Side-chain swaps in a nanobody against a Listeria helix-turn-helix protein

The target was a helix-turn-helix domain-containing protein from Listeria, or possibly one domain of it, with this sequence: MTKRKIDIKLNELLYKKNMSLTKLSVLTGIEIARLSELANNKKKSIYLEHICKIAEVLEIEDIQDFFQLERDEQLNYKEKKKQNYDDK

The binder was a nanobody (VHH) of 123 residues, which began as: QVQLVESGGGLVQAGGSLRLSCTASGRTFSRLQIAWFRQAPGKERDRVSAIDKDGEAIWYHDSVKGRFTISRDNAKNTVYLQMNSLKPEDTAVYYCAAWSDDDDYPYADDYYWGQGTQVTVSS

Predicted complex (target, then binder):
């Protein structure tokens, strides 16, 4: 069974809307560190309220604009490269 | 680095007004976003308002929208919070906080914090 991951498309949305992470933090009221974690996929959990606030500011109607369900092949590759480096 | 000093707090009757000032020392003020936070006893610190470095993006918490106005004067390295129609529930220590586009925010809140100023609204 092929592993799946969710990729959060916040940086792509910011680019399309010509919006900085810093300005989004001001406009949504979400702390800059929390937005950075979200944009870089650092957490395995999210607050739904944060997604709503971002969608309001960016005028997004479709949940698919935030999330992409993908195969987790890149993570498996990174784990293998990290393991080989540590063995050296 | 950046030091922030708040002023303008005090005791005021409900319905009254106060203007808070946040003055930054340092040559980087024009690169700073500024937010006002408040913390009542026994409660978490909550963000009240924010303004970006250019003064183009402004945010207010719903509880203060229409009553508070944030502004900045980059020539004086100062951000203001005009607080009108004050209510007893606005009683708190008010803090200004600053951050810059140049900072790395992967895992922590990297604010520069002021020491706070007390606002007390009596009924």
């Amino acid at each position: 069974m092929t592993k799946r991951k969710i990729d959060i498309k916040l940086n792509e949305l910011l680019y399309k809307k010509n919006m900085s992470l810093t300005k989004l933090s001001v406009l949504t009221g979400i702390e800059i560190a929390r937005l950075s974690e979200l944009a870089n996929n650092k957490k395995k959990s999210i607050y739904l309220e944060h997604i709503c606030k971002i969608a309001e500011v960016l005028e997004i109607e479709d949940i698919q604009d935030f999330f992409q369900l993908e195969r987790d092949e890149q993570l498996n590759y990174k784990e293998k490269k990290k393991q080989n480096y540590d063995d050296k | 680095q950046v030091q922030l000093v708040e002023s303008g707090g005090g005791l005021v009757q409900a319905g009254g007004s106060l203007r808070l000032s946040c003055t930054a020392s340092g040559r980087t003020f024009s690169r700073l976003q500024i937010a006002w936070f408040r913390q009542a006893p026994g409660k978490e610190r909550d963000r009240v308002s924010a303004i970006d470095k250019d003064g183009e993006a402004i945010w207010y918490h719903d509880s203060v929208k229409g009553r508070f106005t944030i502004s900045r004067d980059n020539a004086k390295n100062t951000v203001y919070l005009q607080m009108n129609s004050l209510k007893p529930e606005d009683t708190a220590v008010y803090y200004c906080a600053a951050w810059s586009d140049d900072d790395d925010y992967p895992y922590a809140d990297d604010y520069y914090w002021g020491q706070g100023t007390q606002v007390t609204v009596s009924s």

The site on the target ran from Ser20 to Ala33, covering a helix, a short loop and the start of the next helix. It offered hydrophobic side chains at Val26, Leu27 and Ile32, hydroxyl groups at Ser20, Thr22 and Ser25, and opposite charges at Lys23 and Glu31. Numbering here is sequential along each chain and follows no antibody scheme. Every structure and binding outcome below was computed, and nothing was measured.

In the starting model, the binder's CDR2 formed salt bridges to target Lys23 through Asp52 and Glu56, while CDR3 reached target Thr22, Glu31 and Ile32. Framework Arg47 hydrogen-bonded to the backbone of target Ser25. Each variant was built on the best design so far, called the parent sequence, and compared with it.

The first variant swapped binder Gln33 to Tyr in CDR1 and Trp59 to Val in CDR2, and the predicted affinity moved downward. Gln33 had rested on target Thr22, and Trp59 had covered target Val26, Thr28 and Gly29. The variant could not be placed reliably on the target. Valine offers much less surface than tryptophan and may have left that patch uncovered, but the effects of the two swaps could not be separated.

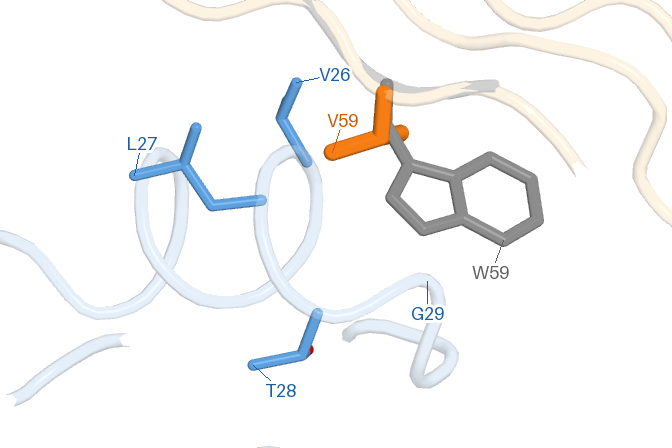
Binder Trp59 to Val near target Val26, Leu27, Thr28 and Gly29, with the variant laid onto the earlier pose, the old side chain gray, the new one orange and the target's residues blue. In every panel, a dashed line is a polar contact in that particular model; some don't hold up in repeat predictions, and the text doesn't count them.

For the Tyr107 to Thr variant, in CDR3, predicted binding improved. The tyrosine had only brushed target Lys42, and the threonine lay just as lightly against target Glu31, Ala33 and Arg34. The larger changes were elsewhere: binder Asp54 gained a salt bridge to target Lys23, binder Tyr105 met target Leu21, and the backbone of binder Ala108 hydrogen-bonded to target Glu31. Binder Phe37 and Trp99 loosened from target Glu31 and Val26, respectively. Removing a bulky ring may have let the nanobody settle differently. This variant became the parent sequence.

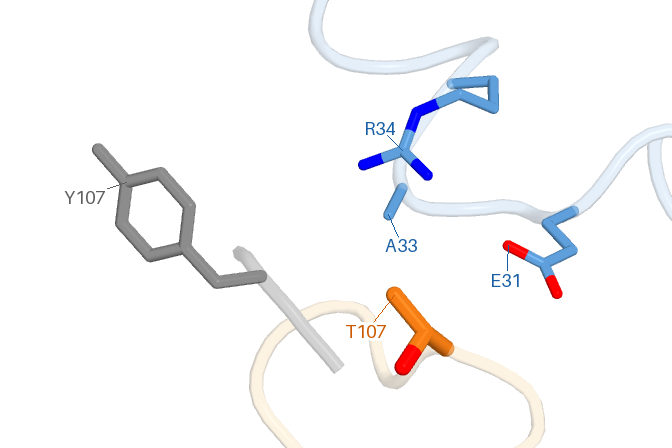
Binder Tyr107 to Thr near target Glu31, Ala33 and Arg34, with the old binder laid onto the new pose.

Swapping Ile51 to Tyr in CDR2 was predicted to be strongly detrimental to binding. The isoleucine had only grazed target Val26, and the variant had no dependable pose, so contacts did not explain the loss. This position usually points into the nanobody's own core, where a tyrosine might have disturbed the support for CDR2.

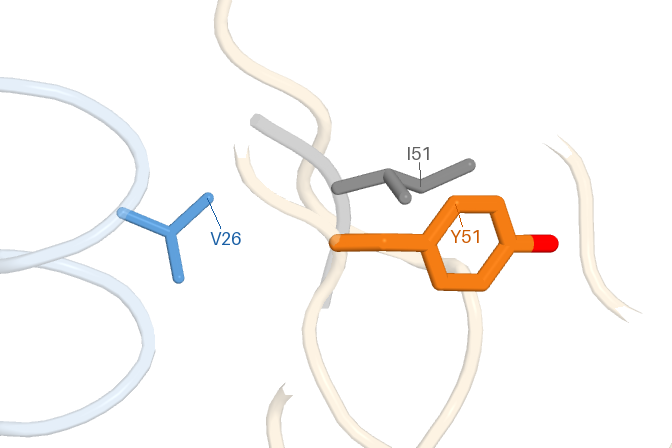
Binder Ile51 to Tyr beside target Val26.

Binder Gln33 to Ser, together with Ala57 to Ile in CDR2, was a large step backward in predicted binding. Gln33 had touched target Thr22, and the small Ala57 had fitted against target Lys23, Val26 and Leu27. No convincing complex emerged. A branched isoleucine may have been too big for that spot, although neither swap was tested alone.

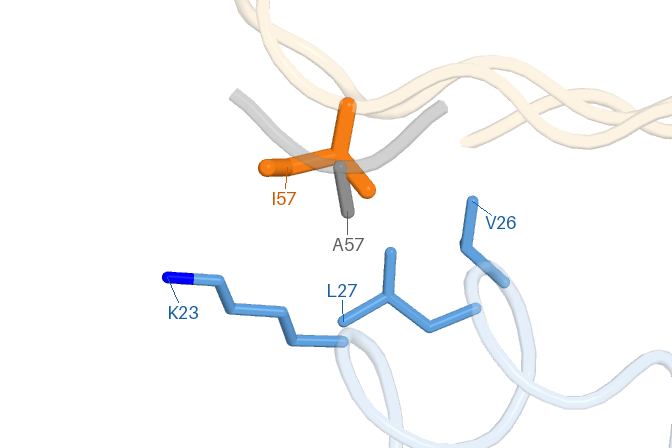
Binder Ala57 to Ile beside target Lys23, Val26 and Leu27.

Under Tyr105 to Trp in CDR3, the computed affinity fell sharply. The tyrosine had lain against target Leu21, Ile32, Ala33 and Ser36, whereas the variant's placement was uncertain. Tryptophan is also aromatic, but its wider double ring may not have fitted the same surface.

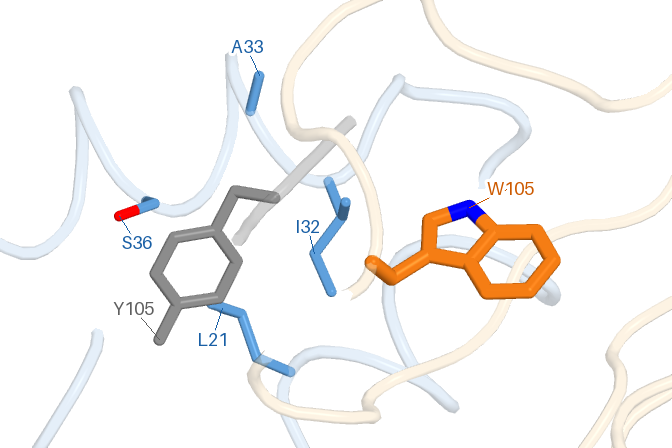
Binder Tyr105 to Trp near target Leu21, Ile32, Ala33 and Ser36, with the variant laid onto the earlier pose.

With binder Thr107 to Asn, modelled binding deteriorated. The asparagine stayed at the margin, skimming target Ala33 and Glu37. Binder Trp99 and Tyr111 gained packing, but binder Asp52 and Asp54 lost their salt bridges to target Lys23, and binder Tyr105 left target Leu21. Since threonine outperformed both tyrosine and asparagine, its branched shape may have mattered to the loop as well as its small size.

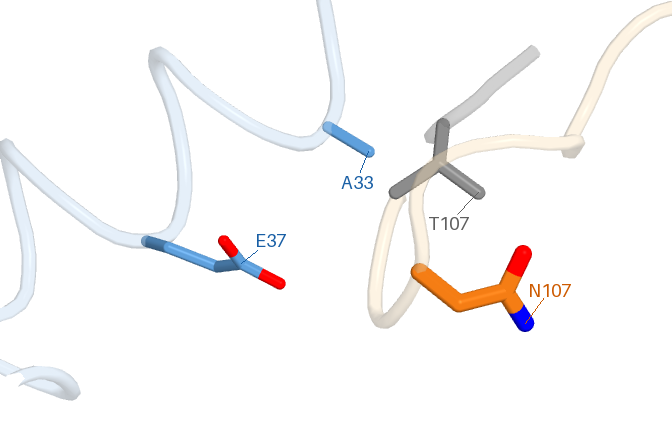
Binder Thr107 to Asn near target Ala33 and Glu37, with the old binder laid onto the new pose.

For predicted binding, Tyr105 to Leu in CDR3 was detrimental. No trustworthy pose showed whether leucine could take over the contacts with target Leu21, Ile32, Ala33 and Ser36. Taken with the tryptophan result, this suggested that hydrophobicity was not enough, and that this parent relied on tyrosine's particular shape or its hydroxyl.

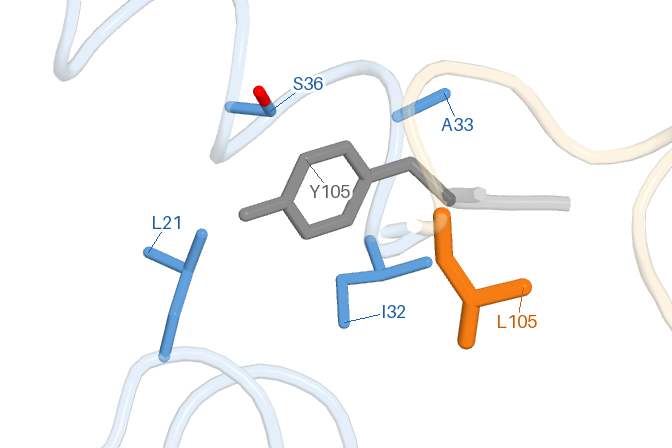
Binder Tyr105 to Leu beside target Leu21, Ile32, Ala33 and Ser36.

Binder Gln33 to Ala, paired with Trp99 to Phe in CDR3, was an improvement over the parent sequence in computed binding. Trp99 had been making only faint contact with target Val26, but phenylalanine sat against target Thr22, Val26 and Ile32. The alanine largely gave up glutamine's contact with target Thr22. Binder Arg47 gained hydrogen bonds to target Ser25 and the backbone of target Val26, and binder Ala50 closed on that valine.

The gain came even though binder Asp52, Asp54 and Glu56 lost their salt bridges to target Lys23. The smaller side chains may have allowed a closer fit around the hydrophobic patch, though neither could be credited alone. Both were carried forward.

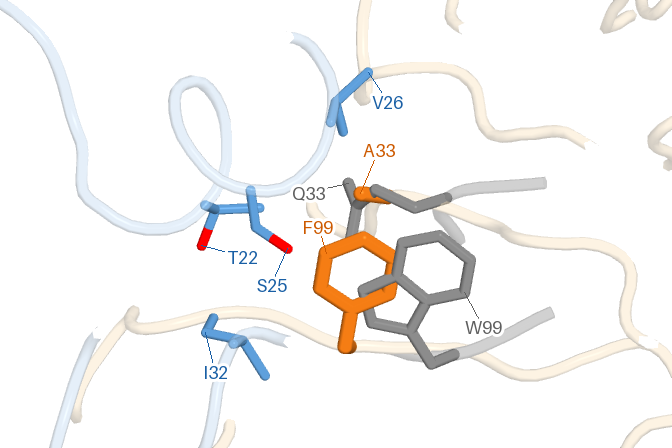
Binder Trp99 to Phe and Gln33 to Ala beside target Thr22, Ser25, Val26 and Ile32.

Under Asp52 to Tyr in CDR2, the predicted affinity moved upward. The aspartate had been leaning on target Lys23 without forming a salt bridge. Tyrosine spread across target Thr22, Lys23 and Val26 and hydrogen-bonded to target Ser20, so a ring with a polar tip appeared to suit this mixed surface. Binder Asp54 recovered its salt bridge to target Lys23, while binder Phe37 packed against target Glu31 and binder Tyr111 hydrogen-bonded to it. Tyr52 joined the parent sequence.

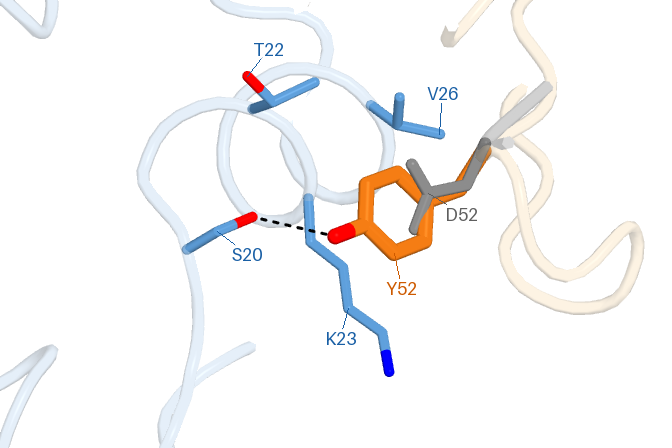
Binder Asp52 to Tyr beside target Ser20, Thr22, Lys23 and Val26.

For the Ile58 to Thr variant, in CDR2, binding was predicted to persist about unchanged. Both side chains only skimmed target Val26 and Leu27, which probably explained the tolerance. Binder Phe99 lost its packing against target Ile32 at no evident cost. The swap was not adopted at this step.

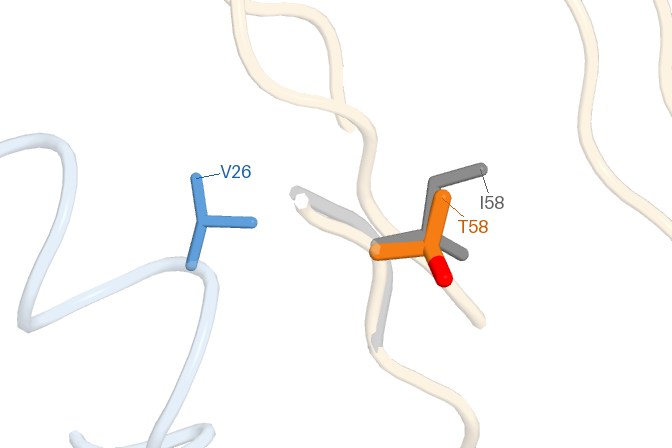
Binder Ile58 to Thr beside target Val26.

Pro106 to Gly in CDR3 was neutral for modelled binding. Proline had made no consistent contact, whereas the glycine backbone hydrogen-bonded to target Ser36. Binder Phe99 again slipped from target Ile32. That loss, or the cost of a more flexible loop, may have offset the new bond, and the parent sequence kept its proline.

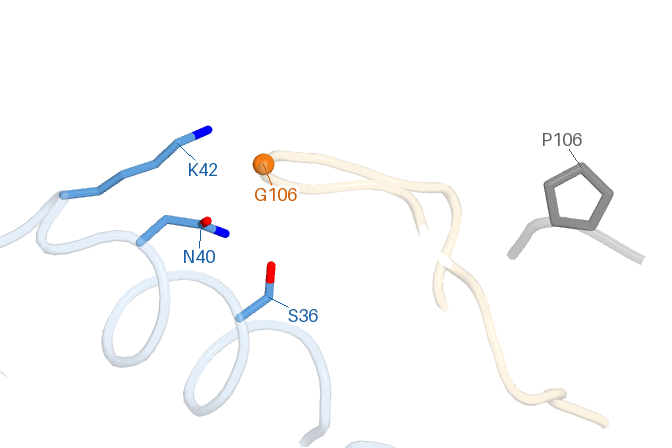
Binder Pro106 to Gly near target Ser36, Asn40 and Lys42, with the old binder laid onto the new pose.

In terms of expected binding, Tyr52 to Leu with Asp54 to Gly, both in CDR2, was a large step backward. The parent had used these residues to engage target Ser20, Thr22, Lys23 and Val26, and the variant found no reliable position. Leucine lacks the hydroxyl for a hydrogen bond and glycine lacks the charge for a salt bridge, so either swap or both could have been responsible.

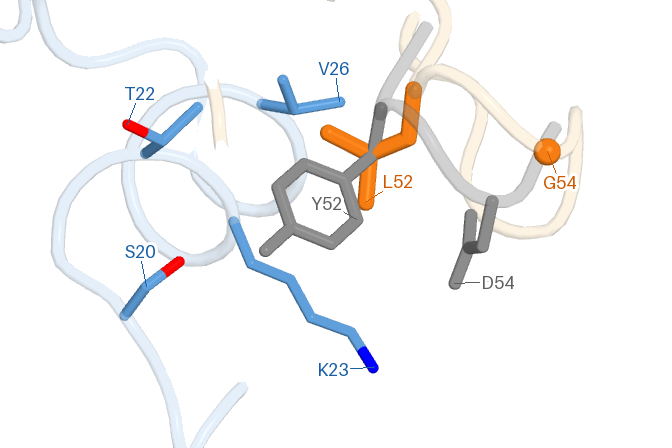
Binder Tyr52 to Leu and Asp54 to Gly beside target Ser20, Thr22, Lys23 and Val26.

Under Ser100 to Gly in CDR3, the predicted affinity hardly moved. Either residue made only glancing contact with target Thr22, and the one contact lost was between binder Phe37 and target Glu31. The serine side chain seemed to contribute little, and the parent sequence stayed as it was.

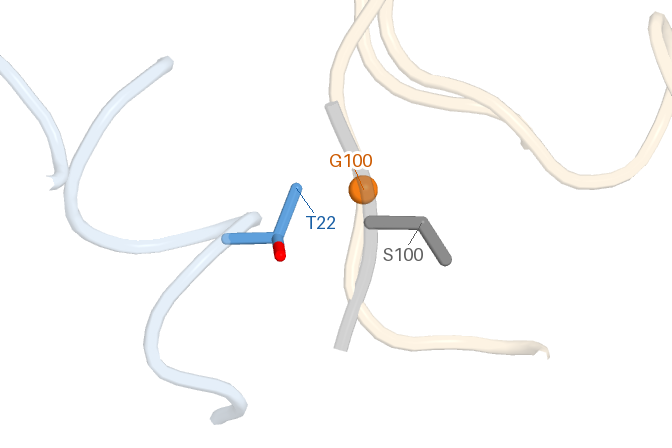
Binder Ser100 to Gly beside target Thr22.

For the variant with Ala57 to Leu in CDR2 and Tyr111 to Lys in CDR3, computed binding deteriorated greatly. Leucine kept alanine's contacts with target Lys23 and Leu27. Lysine replaced tyrosine's hydrogen bond to target Glu31 with a salt bridge, but gave up the packing against target Ile32. Binder Phe99 also left that isoleucine, and binder Tyr52 and Asp54 lost their bonds to target Ser20 and Lys23, respectively. Crowding in CDR2, the missing ring or both may have outweighed the new charge pair.

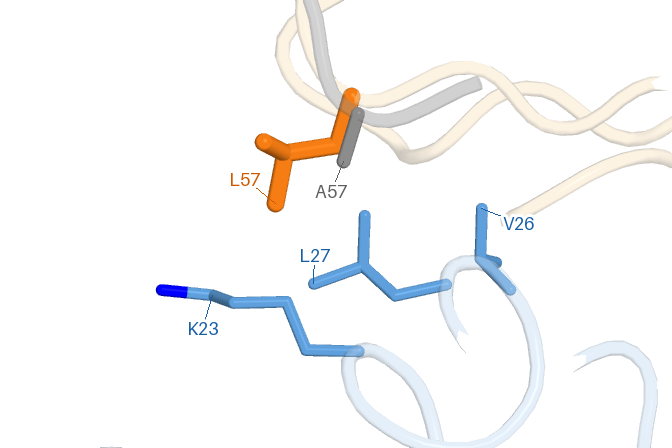
Binder Ala57 to Leu beside target Lys23, Val26 and Leu27.

Combining binder Tyr52 to Asp with Ile58 to Thr was detrimental to predicted binding. Aspartate scarcely reached target Lys23 and Val26, and tyrosine's hydrogen bond to target Ser20 disappeared. Binder Asp54 lost its salt bridge, and binder Asp101 lost a hydrogen bond to target Ser20 while gaining contact with target Leu21. The threonine remained peripheral and had been neutral alone, so losing the tyrosine was the likely cause.

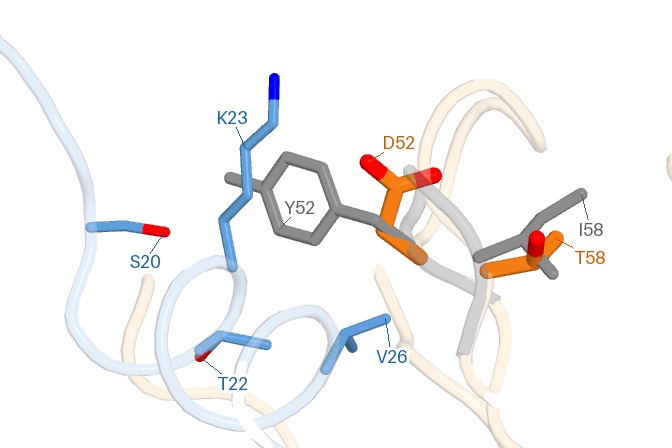
Binder Tyr52 to Asp and Ile58 to Thr beside target Ser20, Thr22, Lys23 and Val26.

Combining binder Ile58 to Thr with Asp110 to Gly in CDR3 was an improvement over the parent sequence in modelled binding. Position 58 still only brushed target Val26 and Leu27. Binder Asp110 had made no lasting contact and glycine just reached target Ile32, so the contacts did not explain the gain. Because the threonine was neutral alone, the result pointed to the glycine or to the pairing, perhaps through added loop freedom or less negative charge near target Glu31. Both swaps were kept.

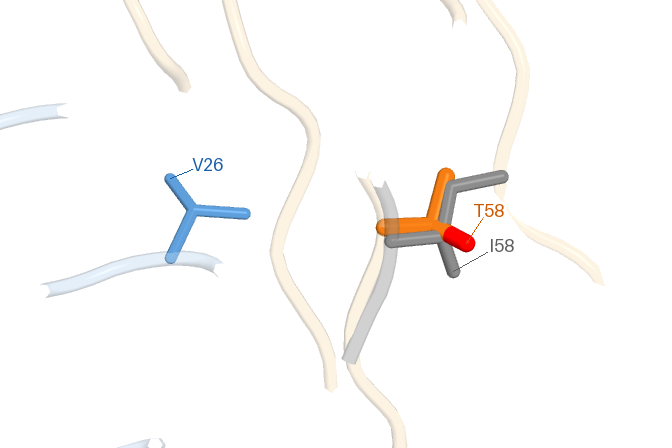
Binder Ile58 to Thr beside target Val26.

Under Ala50 to Gly in CDR2, the expected affinity stayed level. Removing the methyl group weakened the contact with target Val26, and that valine also lost its packing with binder Trp59 and its backbone hydrogen bond from binder Arg47. A new hydrogen bond from binder Trp59 to the backbone of target Thr28 may have compensated. The parent sequence retained alanine.

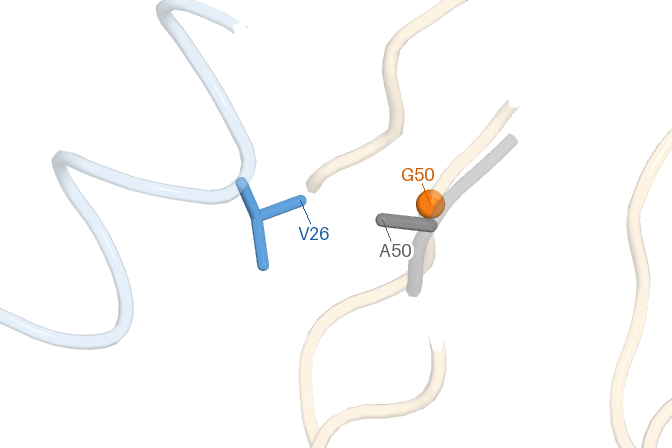
Binder Ala50 to Gly beside target Val26.

For the Phe99 to Tyr variant, in CDR3, predicted binding deteriorated. The ring still met target Thr22 and Ile32 but no longer lay against target Val26. Binder Arg47 lost its hydrogen bonds to target Ser25 and the Val26 backbone, and gained one to the backbone of target Gly29. Tyrosine and the earlier tryptophan are both larger than phenylalanine and both carry a polar group, so this spot may have preferred a compact, nonpolar ring. Phenylalanine stayed.

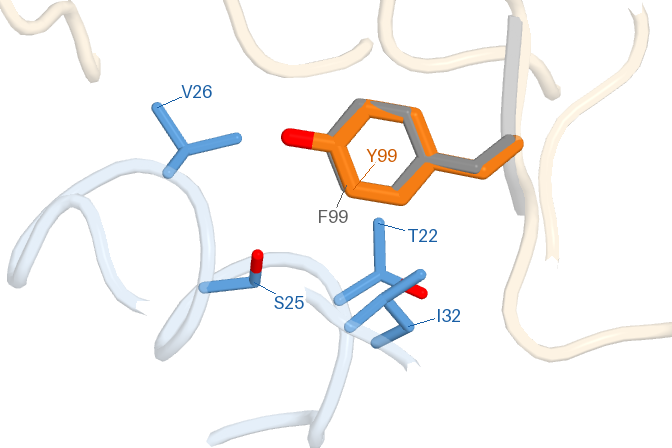
Binder Phe99 to Tyr beside target Thr22, Ser25, Val26 and Ile32.

The best design overall carried Gln33 to Ala, Asp52 to Tyr, Ile58 to Thr, Trp99 to Phe, Tyr107 to Thr and Asp110 to Gly. It was predicted to bind far better than the starting nanobody, and its interface was modelled with confidence. Its sequence was: QVQLVESGGGLVQAGGSLRLSCTASGRTFSRLAIAWFRQAPGKERDRVSAIYKDGEATWYHDSVKGRFTISRDNAKNTVYLQMNSLKPEDTAVYYCAAFSDDDDYPTADGYYWGQGTQVTVSS

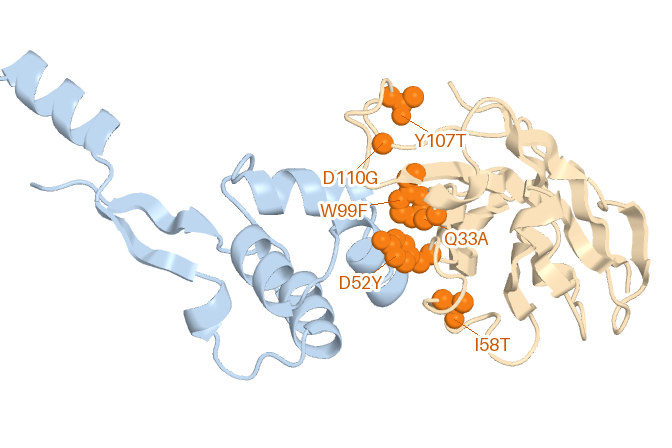
The whole final complex, with the target pale blue, the binder pale orange and the side chains that differ from the start as orange spheres.

The predictions favored a binder that fitted closely around target Val26 and Ile32, using Phe99, Tyr52, Trp59 and Tyr111. Binder position 99 did best with a plain aromatic ring, and position 52 with a ring whose hydroxyl could reach target Ser20. Polar contacts bordered this patch: binder Arg47 bonded to target Ser25 and the Val26 backbone, binder Asp101 bonded to target Ser20 and Thr22, and binder Asp54 paired with target Lys23. Close packing appeared to matter more than additional salt bridges.

Elsewhere in the binder, the predictions favored threonine at 107 and designs with alanine at 33 and 57 and glycine at 110, although those three positions were only changed alongside others. Binder positions 50, 58, 100 and 106 tolerated the smaller residues tried. The models argued against tyrosine at 51 or 99 and against combinations that enlarged Ala57 or removed the rings at 52, 59 or 111. They also disfavored tryptophan or leucine in place of Tyr105, at least in the earlier parent, where that residue lay firmly against the target.